Client: The target is the POTRA domain of cell division protein DivIB from Listeria monocytogenes serovar 1/2a.

Target sequence: SKLDKIAVSGNKQLTENEVRKESGLEIGEFVIGISNGKTEDALKKNTLIKDATVSKEGLNDVQINITEF

Starting minibinder: MSEKLRIRVRGWREDENGNVVTFEKAEYVDINASLEEVEKVLERLAKEGEEKAPDGFFLNVFQAPPDAKLSEEKEKELEELIEKMFEKYGLH

Predicted structure:
């Protein structure tokens, strides 16, 4: 399965595109190689992001939920 | 433009001042490259990850373009190879 959709919620100061870029996730990526925990860690390196959760939805979708400072 | 697999290693470390320093490298192979060729690239990039980001790194495979076509059989073979590499290098 390859990543088809990246949904973002919780962003206020950051745009959805900025969050996607910070995550390192890209459409067309093999989903089996996505680590939710490592993706959350990558997101939290942005100083505006207080918390991040990443979940795989079905076979081809990822949901990113963040909390900003 | 020919269709490719983009294989990427990405990692972070803290320098002596506590600053986050990032590293990233990608290689491209033909989308129909043999599993042997793909494995060699994955292995090479994983070893760079171990050297440059010993606390942990990401290893990812992408189709370029993202809507490129792979046979179901080739896709399954690549997924198995990715799982093998993740197990070998502890990338879960």
């Amino acid at each position: 399965s390859k990543l088809d959709k990246i949904a973002v919620s919780g962003n206020k100061q950051l745009t959805e595109n900025e969050v996607r870029k910070e995550s390192g996730l890209e459409i067309g990526e093999f989903v089996i190689g996505i680590s939710n925990g490592k993706t959350e860690d990558a997101l939290k390196k942005n100083t505006l992001i207080k918390d991040a959760t990443v979940s795989k939805e079905g076979l081809n979708d990822v949901q990113i939920n963040i909390t900003e400072f | 433009m020919s269709e490719k697999l983009r294989i990427r290693v990405r990692g972070w470390r803290e320098d002596e001042n506590g600053n986050v320093v990032t590293f990233e490298k990608a290689e491209y192979v033909d989308i129909n490259a043999s599993l042997e060729e793909v494995e060699k690239v994955l292995e090479r990039l994983a070893k760079e990850g171990e050297e440059k980001a010993p606390d942990g790194f990401f290893l990812n495979v992408f189709q370029a373009p993202p809507d490129a076509k792979l046979s179901e059989e080739k896709e399954k073979e690549l997924e198995e190879l990715i799982e093998k590499m993740f197990e070998k290098y502890g990338l879960h």

Consultant: All structures and changes in binding discussed here are computed predictions, with no measurement to confirm them.

Client: What does F86->W do in the binder's second helix?

Consultant: It scores level with the start, which remains the working design. Phenylalanine rests against target G33, and tryptophan also reaches S35 and K38. Other contacts come and go, and the wider reach brings no net gain.

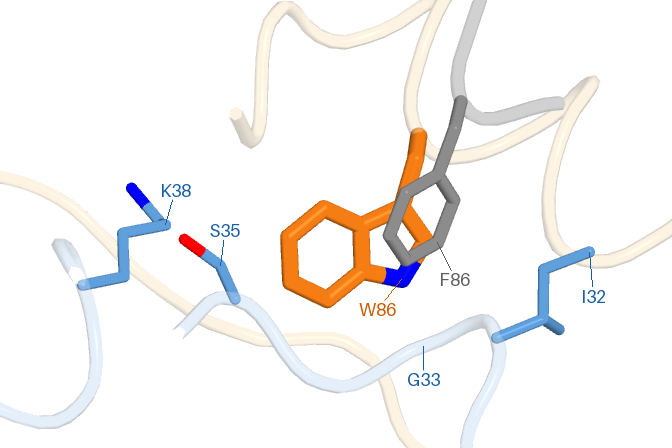
Binder F86->W beside target G33, S35 and K38, with the old side chain gray, the new one orange and target residues blue. Here and below, any dashes link polar atoms that lie close in one sampled model; the text follows the consensus of the predictions, so the two can differ.

Client: And F86->W together with Q63->P in strand 3?

Consultant: The pair is predicted to impair binding and is dropped. Binder Q63 hydrogen-bonds to target K2 and, backbone to backbone, to G28; proline only leans on K2. The backbone bond from binder V61 to target F30 also disappears.

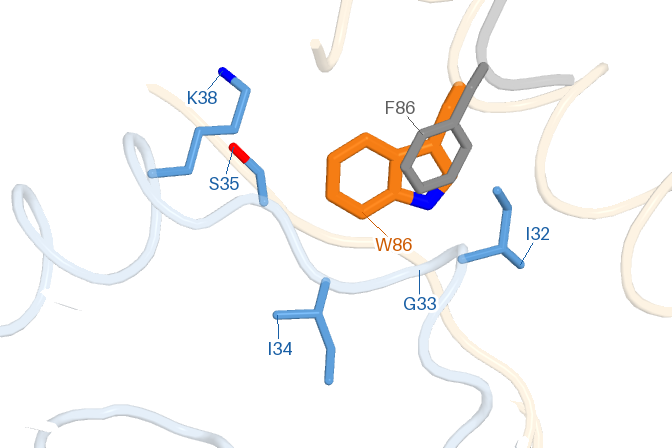
The F86->W mutation of this pair, with target G33, S35 and K38.

Client: What about Q63->P alone?

Consultant: It scores far below the working design. Proline, which lacks a backbone NH, only grazes target K2 and G28, and binder V61 loses its hold on target F30. In this setting it probably disrupts the pairing of the two backbones.

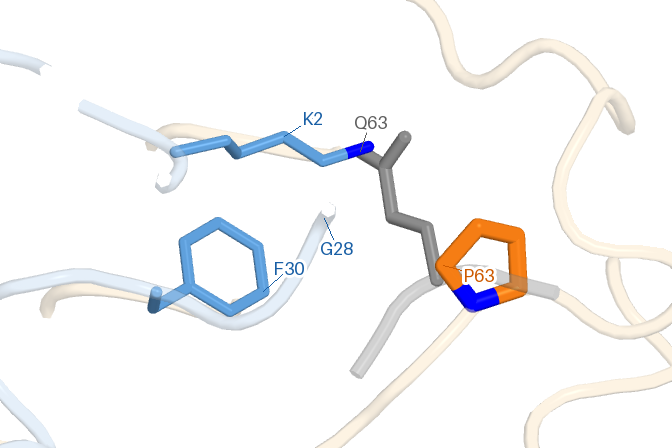
Binder Q63->P with target K2, G28 and F30.

Client: How does E79->I in helix 2 fare?

Consultant: The calculation disfavors it. Isoleucine still lies against target F30 and I32 but cannot make glutamate's hydrogen bond to the backbone of target S1, suggesting that the polar tip matters.

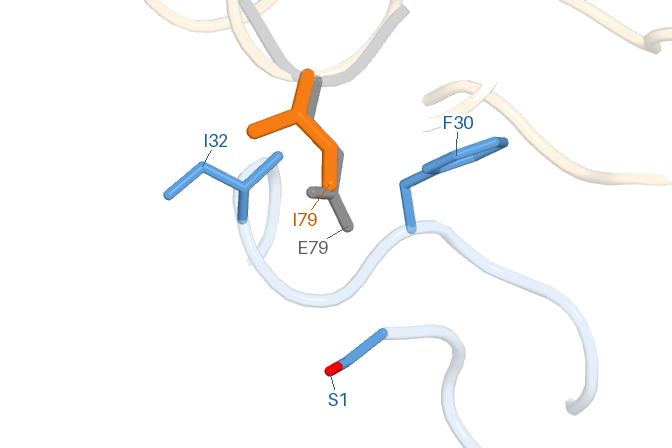
Binder E79->I with target S1, F30 and I32.

Client: And F58->T in strand 3?

Consultant: This is predicted to improve binding and becomes the working design. Phenylalanine touches target K38 and A42, while threonine keeps only K38, and binder R8 now settles against target G24. A smaller, polar residue may let the sheet sit more comfortably.

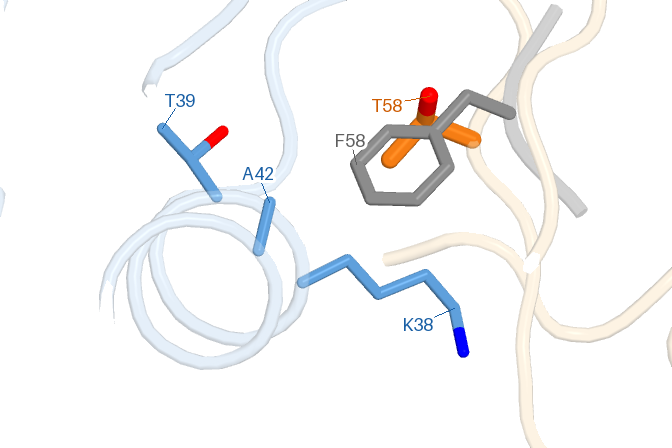
Binder F58->T with target K38, T39 and A42.

Client: What happens with L78->I and E83->V in helix 2?

Consultant: They score slightly above the working design, and both are carried forward. Position 78 still meets target F30, and 83 still meets target I32. These branched hydrophobic side chains may suit that nonpolar patch, but the partners are unchanged and neither mutation can be credited alone.

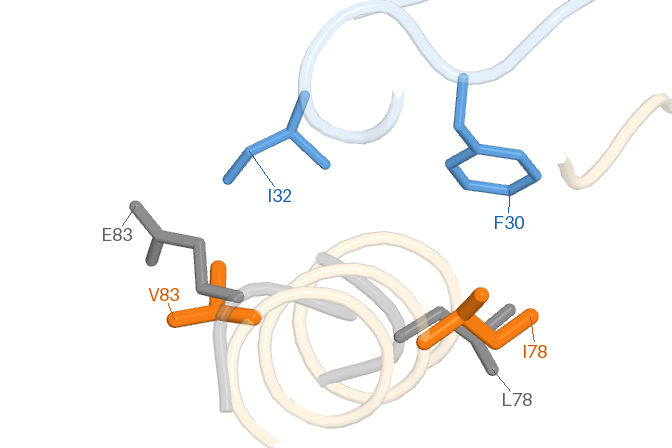
Binder L78->I and E83->V with target F30 and I32.

Client: What about R6->D with W12->E in strand 1?

Consultant: Together they are predicted to destabilize the complex, so neither is kept. Binder R6's salt bridge to target E26 vanishes. Position 12 trades tryptophan's packing against target A42 and K45 for a salt bridge to K45, which apparently does not cover the combined losses.

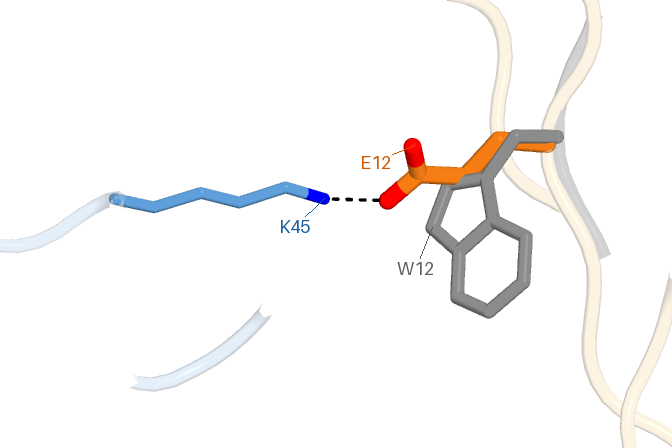
Binder W12->E near target K45, with the old binder overlaid on the new pose.

Client: And E75->W in helix 2?

Consultant: It is strongly disfavored by the calculation. Glutamate forms a salt bridge with target K2; tryptophan touches K2 and F30 but offers no charge. The binder repositions, and its R8 and R10 lose their bonds to the backbone of target G24 and E22, finding other partners. Lost charge, added bulk or both could be responsible.

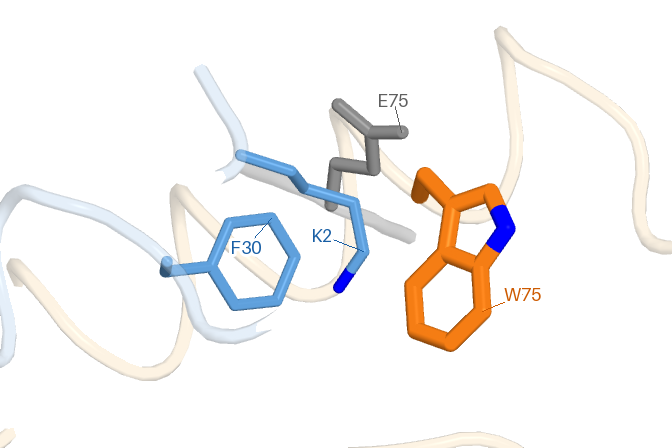
Binder E75->W with target K2 and F30.

Client: What does E43->K in helix 1 do?

Consultant: It is predicted to be tolerated, without a gain, so the working design stands. Neither side chain engages the target consistently, which probably explains why reversing the charge matters so little.

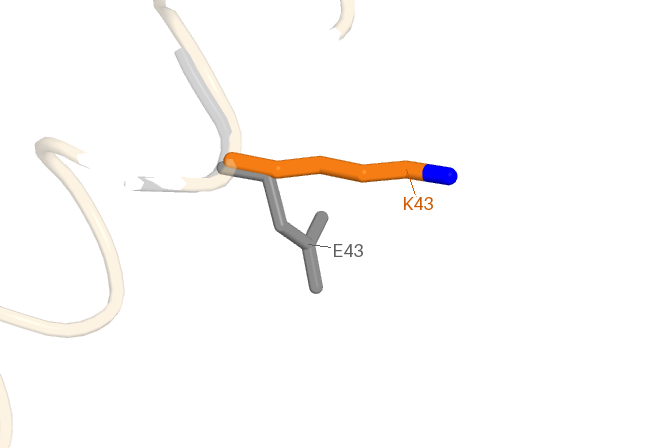
Binder E43->K, with no target residue near enough to draw.

Client: How about I82->V in helix 2 with H92->T at the binder's C-terminus?

Consultant: That design scores slightly below the working one and is set aside. Isoleucine spans target F30 and I32, whereas the shorter valine reaches only I32. Position 92 also loses its backbone hydrogen bond to target S35. Either loss might account for the dip.

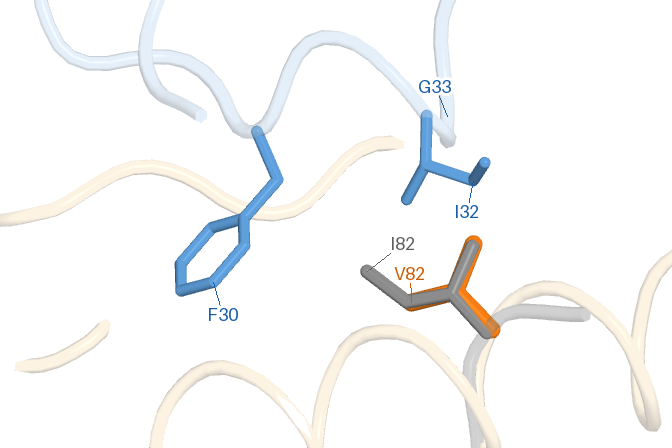
Binder I82->V with target F30, I32 and G33.

Client: And R8->N in strand 1 with T58->E?

Consultant: The combination is predicted to be damaging. Asparagine gives up arginine's salt bridge to target E26 and its hydrogen bond to the G24 backbone. Glutamate at 58 touches target K38, as threonine does, without forming a salt bridge. Losing R8 is a plausible cause, though it is not isolated here.

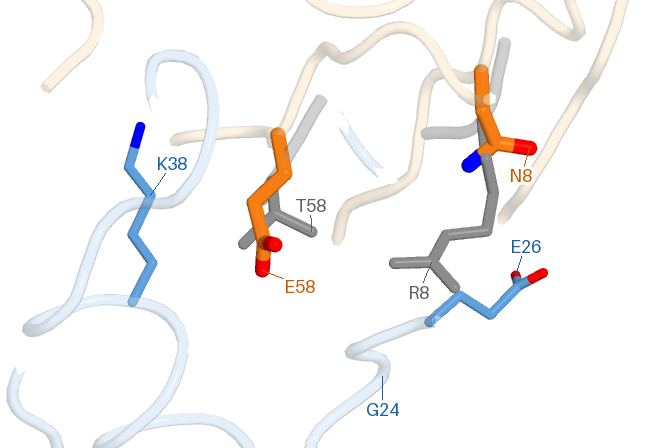
Binder R8->N and T58->E with target G24, E26 and K38.

Client: What if E75->W comes with the loop mutation G90->D?

Consultant: The result scores far below the working design. The salt bridge to target K2 is lost, tryptophan touches only target F30, and the binder again moves. Binder G90 only brushes target K38, and aspartate finds no lasting partner. The resemblance to E75->W alone points to that mutation.

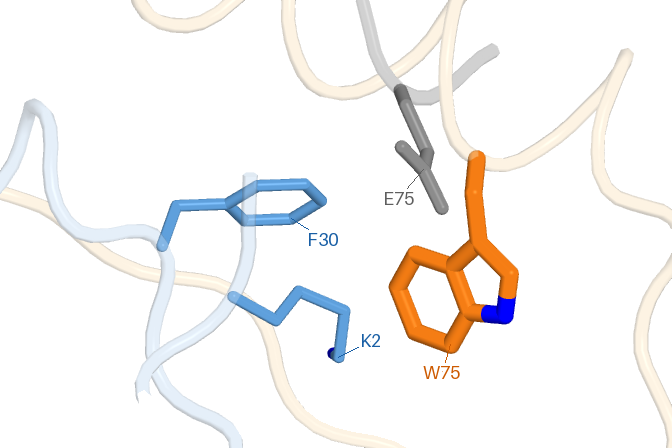
The E75->W mutation of this pair, with target K2 and F30.

Client: And T58->Q with Q63->P?

Consultant: This pair is predicted to stabilize the complex and joins the working design. Glutamine at 58 stays against target K38 and adds a hydrogen bond to the backbone of target S23. Proline forfeits Q63's hydrogen bonds but nestles against target K2 and F30, while the backbone of binder L91 gains a bond to target S35.

Unlike in the earlier proline designs, the backbone bond between binder V61 and target F30 survives. Proline's effect therefore seems to depend on its surroundings, though with binder positions 58, 78 and 83 all different, no single mutation gets the credit.

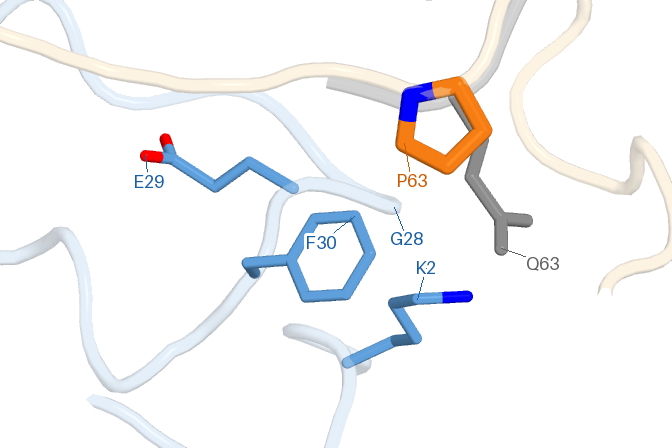
Binder Q63->P with target K2, G28, E29 and F30.

Client: What about R10->D in strand 1 with H92->T?

Consultant: They are predicted to impair binding severely and are not kept. Aspartate loses arginine's hydrogen bond to the backbone of target E22, and binder R8 and Q58 lose theirs to target G24 and S23. Threonine at 92 retains the backbone bond to target S35, so R10->D is the likelier cause: a carboxylate cannot donate hydrogen bonds to backbone carbonyls as arginine can.

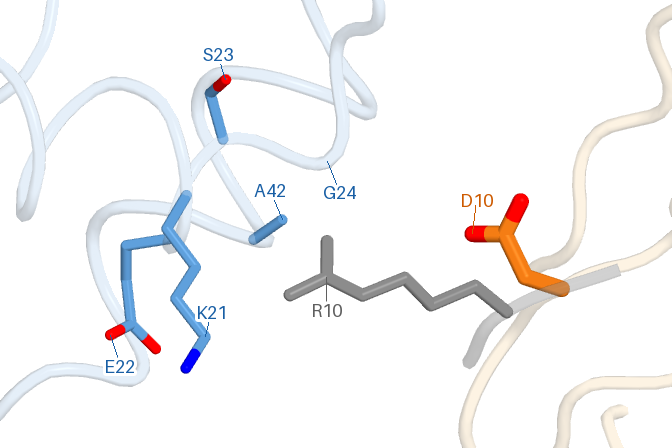
Binder R10->D with target E22, S23 and G24.

Client: Which design comes out best overall?

Consultant: The one carrying F58->Q, Q63->P, L78->I and E83->V relative to the start. It scores far above the starting design, and its interface is predicted with confidence.

Final sequence: MSEKLRIRVRGWREDENGNVVTFEKAEYVDINASLEEVEKVLERLAKEGEEKAPDGFQLNVFPAPPDAKLSEEKEKEIEELIVKMFEKYGLH

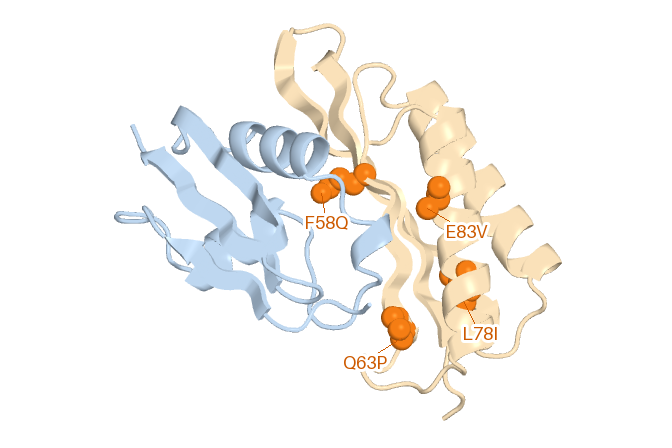
The whole final complex, with the target pale blue, the binder pale orange and side chains that differ from the start as orange spheres.

Client: So what does this target want from a binder?

Consultant: The predictions favor hydrophobic cover over target F30 and I32, supplied by binder V61, P63, L70, I78, I82 and V83, with V61 also pairing its backbone with F30. Beside that patch, they favor glutamates at binder 75 and 79 to engage target K2 and S1.

Along strand 1, they favor arginines at 6, 8 and 10, facing target E26 and the backbone of G24 and E22, and tryptophan at 12 against target A42 and K45, although that evidence comes from paired mutations. Binder position 58 appears to suit a neutral polar side chain such as threonine or glutamine.

The calculations argue against acidic replacements on that face of strand 1, tryptophan at 75, isoleucine at 79 and, more tentatively, a shorter side chain at 82. Proline at 63 is favored only in a combination that preserves the backbone bond between binder V61 and target F30.